An arginine sits between a valine and a leucine near the C-terminal end of the target, a charged side chain in a largely hydrophobic stretch. The target is a bifunctional RNase H/acid phosphatase from Pseudomonadota, possibly a single domain of it, and the binder is a nanobody of 125 residues. All structures here are computer models of the two proteins together, and every binding outcome is a prediction drawn from them.

Target sequence: MPRLFLVRHAEPATSWGGEALDPGLSDLGREQAEAAAKSLSAIGNLAVVSSPMLRCRETAAPYAALRGVAPRIEPRVSEVVAPASVQDRRNWLRETFPWDDGVVRRQWNDVAEDLRAWREACGAALREMTTDTVVFTHFIAINAIVSAASKSAETIVFRPAHCSITELELASTGLRVVRLGGEMRSADVR

Starting nanobody sequence: DVQLVESGGGLVQPGGSLRLSCAASGRTFSKRIIGWFRQAPGKAREFVVAIHGSIRSDDAVSLEGRFTISRDNAKNTVYLQINSLRPEDTAVYYCASTREGYTELLLRESDVAYWGQGTLVTVSS

The two are predicted to dock like this:
């Protein structure tokens, strides 16, 4: 059964929903990515898959270099996309996927159908994997996958920190949650 | 401190179903992993399944998906649904809780901070 490791990208150069469209990593983010590569090397020789977003590709790069491979780009594990009509993407994210402590979570049945389809696509991408794989992806995508694997209706089930590693196992019955990645502290909200 | 009280054990026939309850008390119930272990006669205590918030593990692979954990936050109670019961499922079932901040859903005994007293499930034809 393939072991699948979801890594939230390292700290980006600008805050989540900020001014840049596709930022790379901050200096701290590059340090986090190097540390993640060491942790992943201790796990084993993993196939490398990444979201197309620069912050994910840059997070994957140190481990991919150790493996001597180029990451495979998988668009289905990319960042959730706000509707074109949305003027304030950050506010849309907080309203659609509330993640603060003590805040009531939105339910997947209560969000737009295209978001539910996106969630299914995230899961489908993982279910197609045939070898032990690390997937560099995003906060919301990790929650979409983990909530589906644990049969939770909540849009946000935990708050994975930058470069945290969440382990799943692809069994004949579907994805199983093995281990949650470390959760962010308030200082990680960027 | 956390107190864990199991209930719902009893005698069932093979192929039957049973739901165990674990009532938790204490201020930190919602921030802990709650899980079930079992101990069959003459055997070591083994992990069954766990839940963290709304995230549940699958049961142990050897249990073939027959064991499902769920949670009722309003009642501070965790449930273990056991389906398609077999004689080898005969055991004392223990509710268990980790300390706050623990994130490994596949628990070992060493990860457990608090144990319930256990409830006996007997599967007999």
């Amino acid at each position: 059964m393939p072991r699948l490791f979801l890594v939230r990208h390292a700290e980006p150069a600008t805050s989540w929903g900020g001014e840049a469209l596709d930022p790379g990593l901050s200096d701290l983010g590059r340090e986090q990515a190097e540390a993640a590569a060491k942790s992943l090397s201790a796990i084993g020789n993993l196939a490398v898959v990444s979201s197309p977003m620069l912050r994910c590709r840059e997070t994957a790069a140190p481990y991919a270099a150790l493996r001597g491979v180029a990451p495979r780009i998988e668009p289905r594990v990319s960042e959730v996309v706000a509707p074109a009509s949305v003027q304030d993407r950050r506010n849309w994210l907080r309203e659609t996927f509330p993640w603060d402590d003590g805040v009531v979570r939105r339910q997947w049945n209560d969000v737009a159908e295209d978001l539910r389809a996106w969630r299914e696509a995230c899961g489908a991408a993982l279910r197609e994997m045939t070898t032990d794989t690390v997937v560099f992806t995003h906060f919301i995508a990790i929650n979409a996958i983990v909530s589906a694997a644990s049969k939770s209706a909540e849009t946000i089930v935990f708050r994975p920190a930058h470069c945290s590693i969440t382990e799943l196992e692809l069994a004949s019955t579907g994805l199983r949650v093995v281990r949650l990645g470390g959760e962010m502290r308030s200082a990680d909200v960027r | 401190d956390v107190q864990l009280v199991e209930s719902g054990g009893g005698l069932v026939q093979p192929g039957g179903s049973l739901r165990l309850s674990c009532a938790a008390s204490g201020r930190t119930f919602s921030k802990r992993i709650i899980g079930w272990f079992r101990q069959a006669p003459g055997k070591a205590r083994e992990f069954v399944v766990a839940i963290h918030g709304s995230i549940r593990s699958d049961d142990a692979v050897s249990l073939e998906g027959r064991f499902t954990i769920s949670r009722d936050n309003a009642k501070n109670t965790v449930y273990l649904q056991i389906n398609s019961l077999r004689p080898e499922d005969t055991a004392v079932y223990y509710c268990a809780s980790t300390r706050e901040g623990y994130t490994e859903l596949l628990l070992r005994e060493s990860d457990v901070a608090y144990w319930g007293q256990g409830t006996l499930v007997t599967v007999s034809s």

Numbering runs sequentially along each chain and follows no antibody scheme. Every substitution is in the binder, and each candidate is compared with the parent sequence, meaning the best design up to that point. The starting nanobody has no reliably modeled position on the target.

Changing L to F at position 105, in CDR3, is predicted to be tolerated, leaving affinity about where it was. The ring keeps the position hydrophobic while adding bulk, but neither version settles into a trustworthy pose, so there are no contacts to compare. The starting sequence remains the parent.

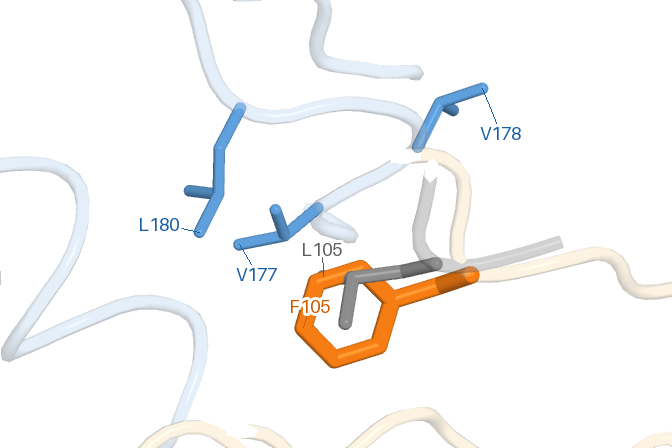
L to F at position 105 near target V177, V178 and L180, with the old side chain in gray, the new one in orange and target residues in blue. The close-ups each come from a single predicted structure, whose polar contacts are dashed; the description keeps to bonds found in a majority of the models.

The substitution of L to Y at position 105 is expected to reduce affinity. Tyrosine differs from the tolerated phenylalanine only by a hydroxyl, which suggests that a polar group is unwelcome here. With the pose still uncertain, that reading has no structural support.

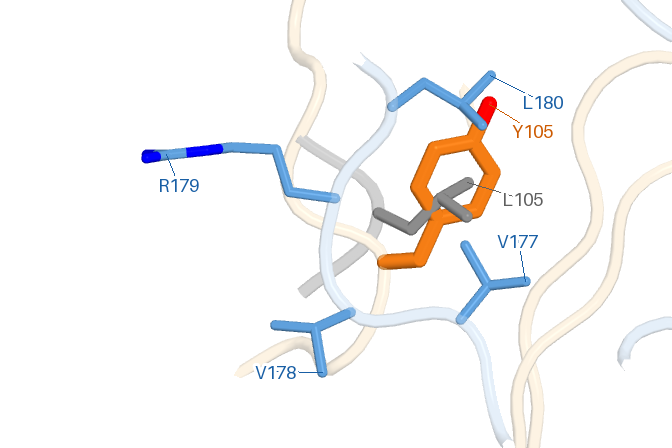
L to Y at position 105, with target V177, V178, R179 and L180.

With L to D at position 105, the candidate is expected to be a weaker binder. A short, charged side chain replaces a greasy one, and the result again fits a preference for hydrocarbon, although the binder's placement is too doubtful to tell. L105 stays.

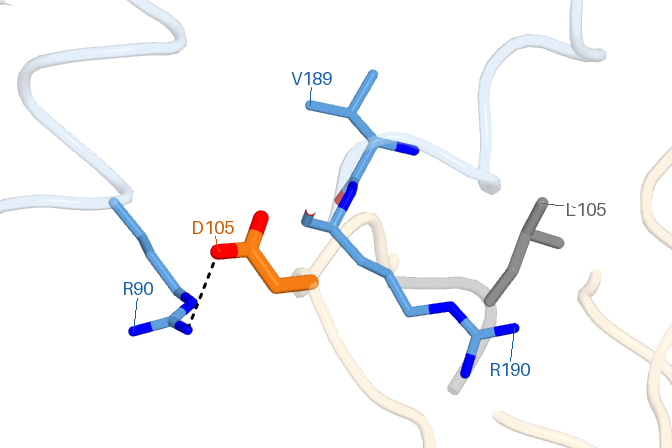
L to D at position 105, with the old binder laid onto the new pose and target R90, V189 and R190 drawn.

In CDR2, D to M at position 58 gives a predicted loss. It trades a negative charge for a flexible, nonpolar chain. The models offer no dependable interface before or after, so they cannot say what the aspartate contributes, and the parent is unchanged.

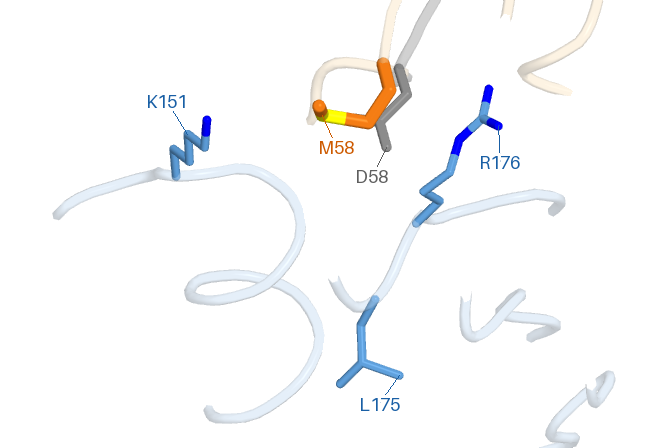
D to M at position 58, with target K151, L175 and R176.

Going from I to V at position 55, also in CDR2, is expected to enhance affinity. The binder now takes up a credible pose, with V55 nestled against target V146, V157, V177 and L180. These residues bring a helix, a strand and loops together into a hydrophobic patch. Valine is one methylene smaller than isoleucine and may fit that patch more comfortably, though there is no reliable earlier pose to check this against. The candidate becomes the parent sequence.

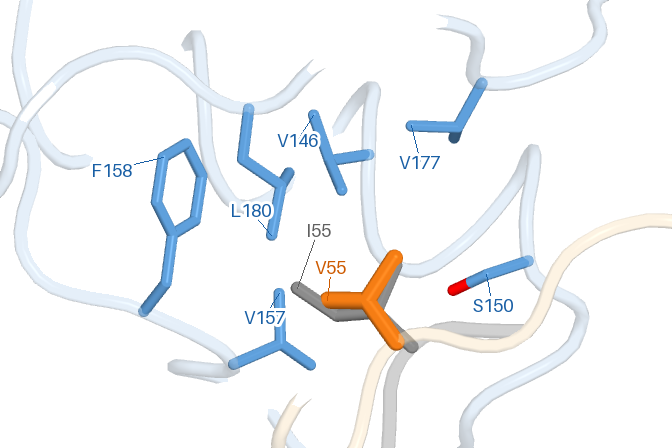
I to V at position 55, with target V146, S150, V157, F158, V177 and L180.

A charge reversal, D to K at position 58, is predicted to be severely damaging. In the parent, D58 forms salt bridges with target K151 and R176, and with lysine in its place the binder no longer docks convincingly. Losing those pairings is a plausible cause and agrees with the earlier methionine result. D58 is kept.

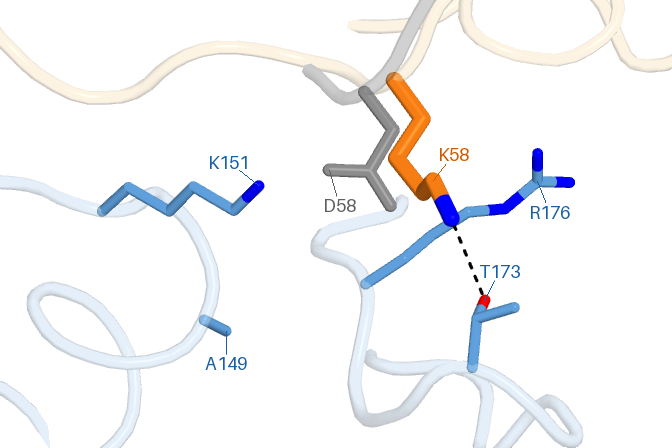
D to K at position 58, with target A149, K151, T173 and R176.

Replacing E with I at position 104, in CDR3, brings a large predicted loss. The parent's glutamate lies along target R179 and forms a salt bridge with it. Isoleucine has no charge to offer, and the modeled pose becomes unreliable, so the candidate is set aside.

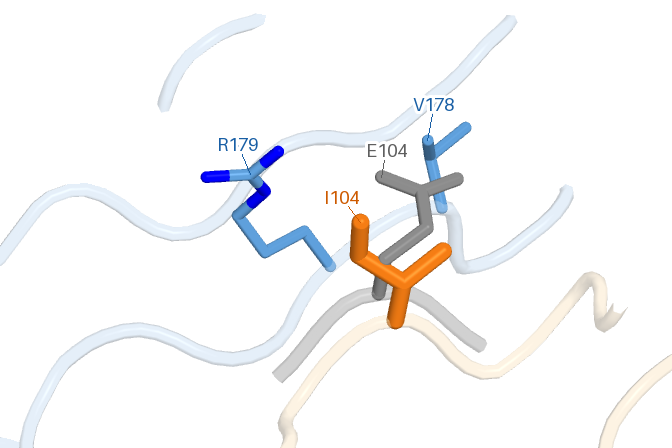
E to I at position 104, with target V178 and R179.

The candidate with E to R at position 104 is expected to be a stronger binder. The salt bridge to target R179 gives way to two positive charges close together, which would ordinarily be unfavorable. Arginines can stack against each other when water is nearby, but the contacts do not really explain the gain. They do suggest that the salt bridge is dispensable. R104 joins V55 in the parent sequence.

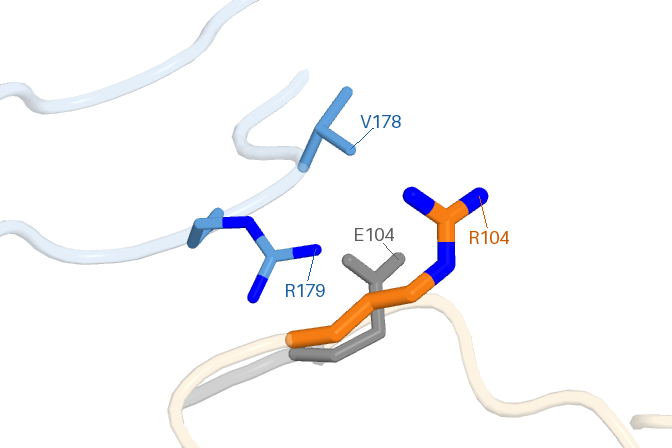
E to R at position 104, with target V178 and R179.

Further along CDR3, L to W at position 106 is expected to reduce affinity sharply. The leucine rests against target V178, whereas the tryptophan lies against R176 instead. The indole may be too large to take the leucine's place beside the valine. The parent keeps L106.

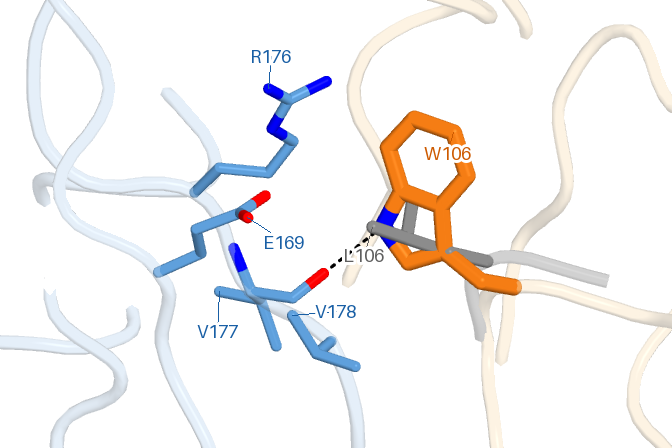
L to W at position 106, with target E169, R176, V177 and V178.

For R to L at position 104, the prediction is a much weaker binder. Leucine removes the like-charge pairing and makes nonpolar contact with target V178 and R179, both of which sound helpful. Taken with the isoleucine result, however, the outcome suggests that this position is poorly served by a purely hydrophobic side chain.

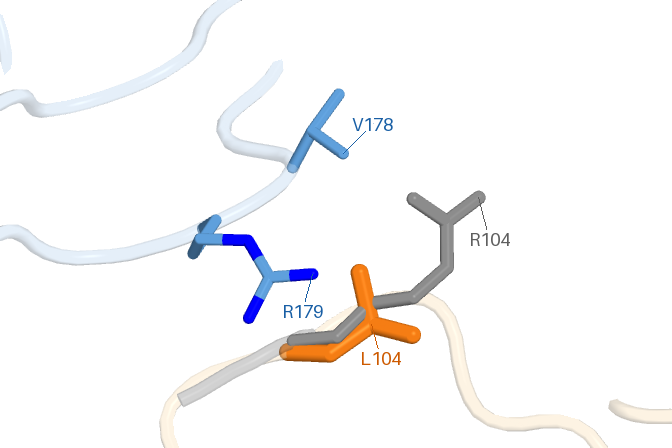
R to L at position 104, with target V178 and R179.

Substituting R to Y at position 104 is predicted to be strongly damaging. The ring leans on target V178 and R179, much as leucine does, and its hydroxyl does not rescue it. The two residues that fare better here, glutamate and arginine, are both flexible and charged, so the position may need to stay well hydrated, whatever the sign of its charge. R104 remains.

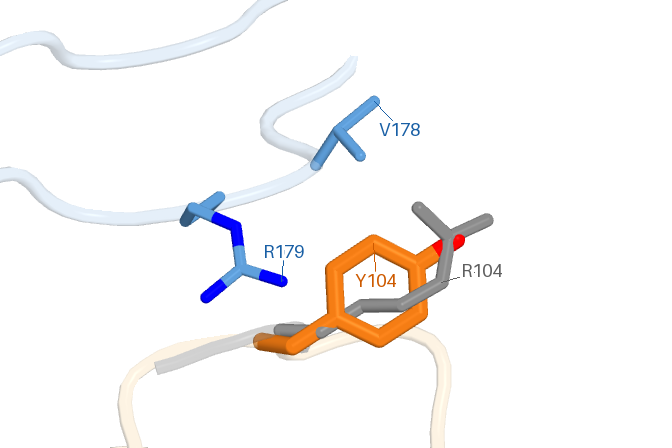
R to Y at position 104, with target V178 and R179.

Back in CDR2, R to G at position 56 is expected to weaken binding. The arginine hydrogen-bonds to the backbone of target K151, while glycine only grazes S150. A backbone hydrogen bond between binder T103 and target L180 also disappears. The lost bonds, or the extra freedom glycine gives the loop, could account for the result, and R56 is retained.

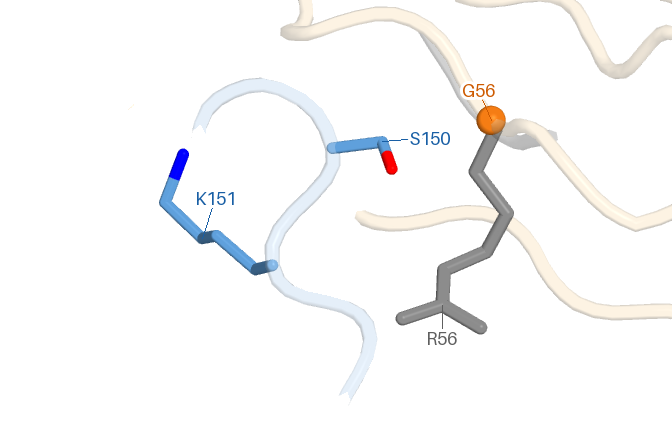
R to G at position 56, with target S150 and K151.

Together, H to Y at position 52 in CDR2 and Y to D at position 102 in CDR3 yield a predicted gain. Y52 keeps the histidine's contact with target L180 and adds a hydrogen bond to E183, while position 102 has no lasting contact in either form. Binder T103 gives up a hydrogen bond to target R179 and makes one to the backbone of L180, and both T103 and L105 now press against that leucine. Binder S54 loses its hydrogen bond to the backbone of target V157. Closer gathering around L180 may be the benefit, but neither substitution can be credited alone. Both pass into the parent sequence.

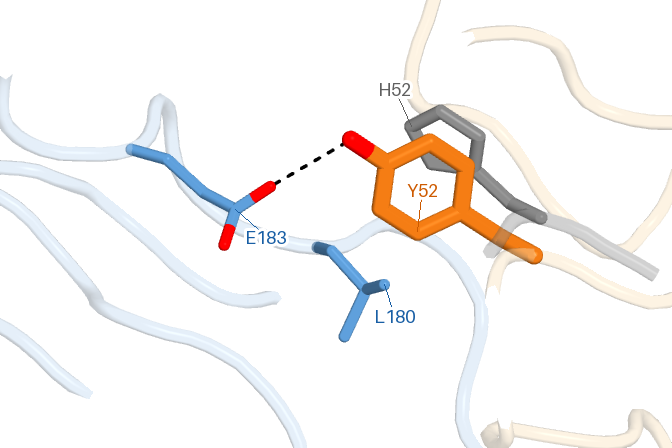
H to Y at position 52, with target L180 and E183.

A change of L to F at position 106 is predicted to lower affinity. The leucine both touches target V178 and shares a backbone hydrogen bond with it, in the manner of paired strands. Phenylalanine loses these and sits against R176, and neighboring L105 loses contact with target L180. As with tryptophan, an aromatic ring seems to pull this part of CDR3 out of place, so leucine stays.

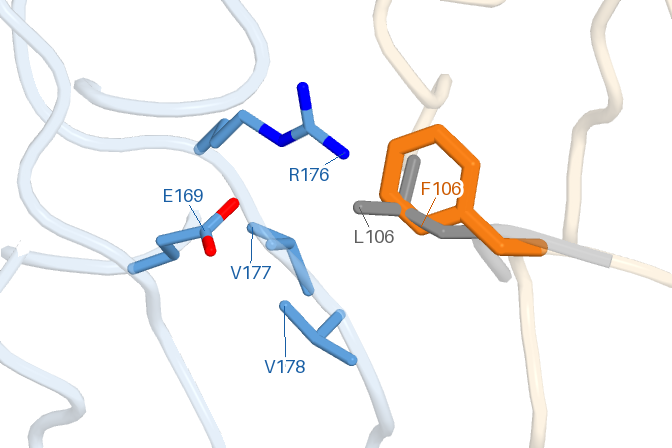
L to F at position 106, with target E169, R176, V177 and V178.

In CDR1, I to T at position 33 is predicted to be advantageous. Neither side chain holds a steady contact with the target, so any effect is presumably indirect, perhaps through the seating of nearby loops. Binder S54 regains its hydrogen bond to the V157 backbone while dropping one to target E154, and L106 comes to rest against target R176. Y52 loses its bond to E183, which therefore seems inessential. The parent sequence takes on T33.

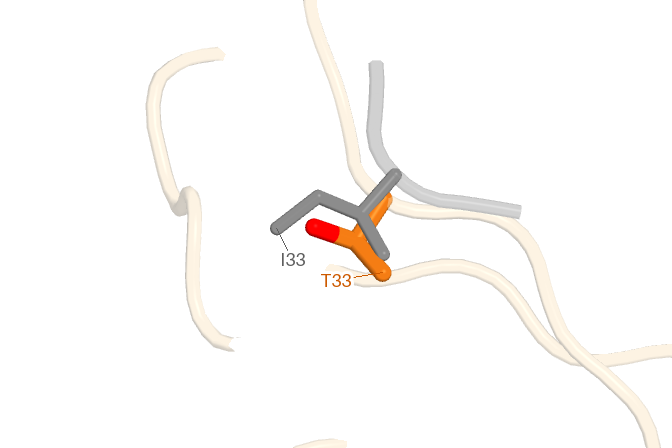
I to T at position 33, with no target residue close enough to be drawn.

Combining T to S at position 98 with D to I at position 102, both in CDR3, is expected to give a weaker binder. In the current parent, D102 forms a salt bridge with target R179, and isoleucine makes no stable contact in its place. Position 98 has no steady contact either way. A new salt bridge between binder D58 and target R176 does not make up the difference. The missing pairing with R179 is the likelier cause, though the serine could contribute, and neither substitution is kept.

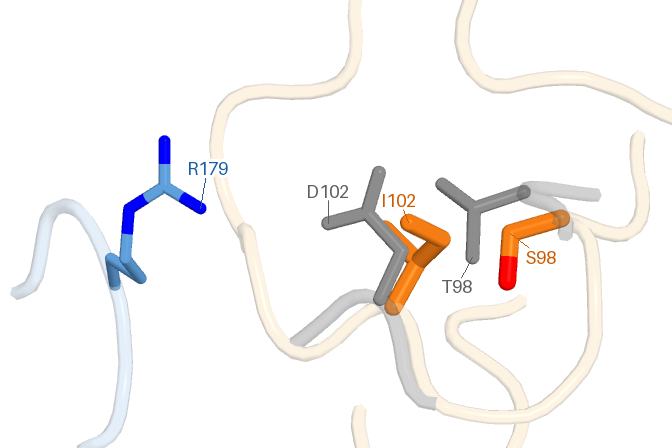
D to I at position 102 and T to S at position 98, with target R179.

Two CDR2 substitutions, S to L at position 54 and R to L at position 56, produce a large predicted loss. L54 touches target V157 but cannot make the serine's hydrogen bond to its backbone. At position 56, light contact with S150 and K151 shrinks to a brush with S150. The flanks of V55 may need to stay polar, but the two effects cannot be separated. The parent stands.

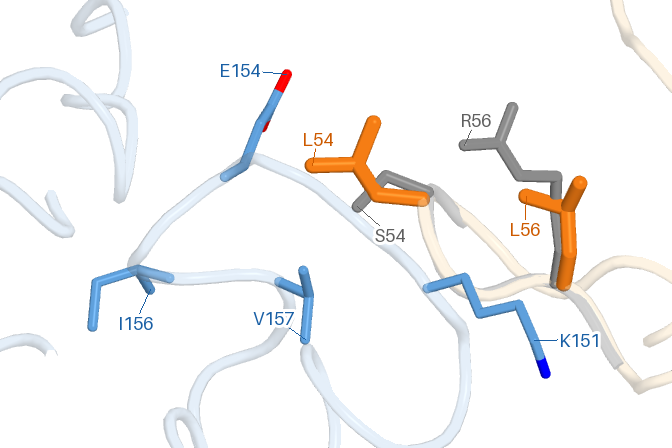
S to L at position 54 and R to L at position 56, with target K151, E154, I156 and V157.

Pairing D to R at position 58 with L to I at position 105 is predicted to be tolerated, with about the same affinity. R58 replaces the salt bridge to target K151 with a like-charge approach, but its backbone hydrogen-bonds to R176. I105 preserves the backbone bond to target V178 and shifts its side-chain contact from V177 to L180. Elsewhere, binder V55 reaches V177, R56 gains hydrogen bonds with S150, and S54 loses its bond to V157. Gains and losses may cancel, so an acid at position 58 is evidently not required in every context. The parent is not replaced.

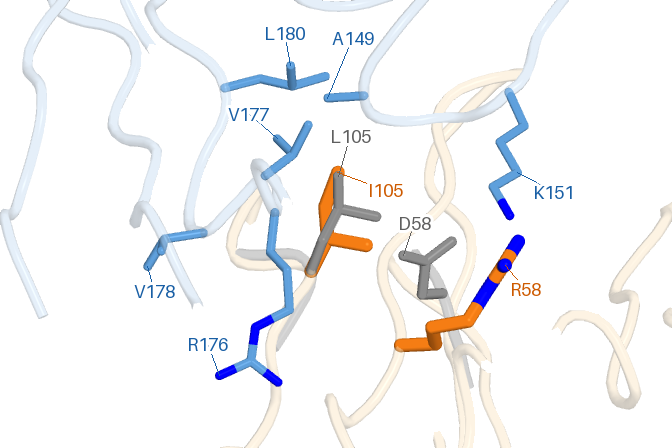
D to R at position 58 and L to I at position 105, with target A149, K151, R176, V177, V178 and L180.

The best design overall carries T33, Y52, V55, D102 and R104. It is expected to be a far stronger binder than the starting nanobody, and its interface is modeled with confidence.

Final nanobody sequence: DVQLVESGGGLVQPGGSLRLSCAASGRTFSKRTIGWFRQAPGKAREFVVAIYGSVRSDDAVSLEGRFTISRDNAKNTVYLQINSLRPEDTAVYYCASTREGDTRLLLRESDVAYWGQGTLVTVSS

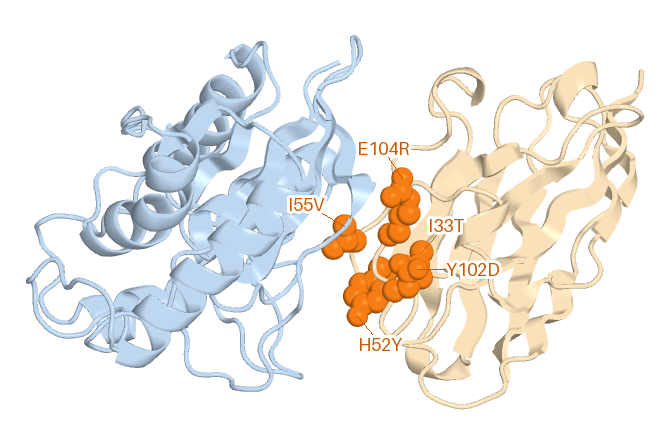
The whole final complex, with the target in pale blue, the binder in pale orange and the side chains that differ from the start as orange spheres.

The predictions favor a binder that runs CDR3 along the target from R176 to L180 and covers the adjoining hydrophobic patch with CDR2. Backbone hydrogen bonds join binder T103 to target L180 and binder L105 to target V178. Target L180 is the hub, touched by Y52, V55 and T103. Position 55 does best with a compact valine, which also meets V157. Position 105 suits a nonpolar side chain against V177, and position 106 suits leucine against R176 and V178.

Around that core, the models prefer polar residues: S54 bonded to the V157 backbone, arginine at position 56, D58 opposite target K151, and D102 opposite target R179, although the evidence for positions 54 and 102 comes only from paired substitutions. Position 104 favors a flexible, charged side chain, with arginine ahead of glutamate, and threonine at position 33 appears to help indirectly. The choices predicted to cost affinity are aromatic rings at 106, isoleucine, leucine or tyrosine at 104, tyrosine or aspartate at 105, lysine or methionine at 58, glycine at 56, and leucines at both 54 and 56.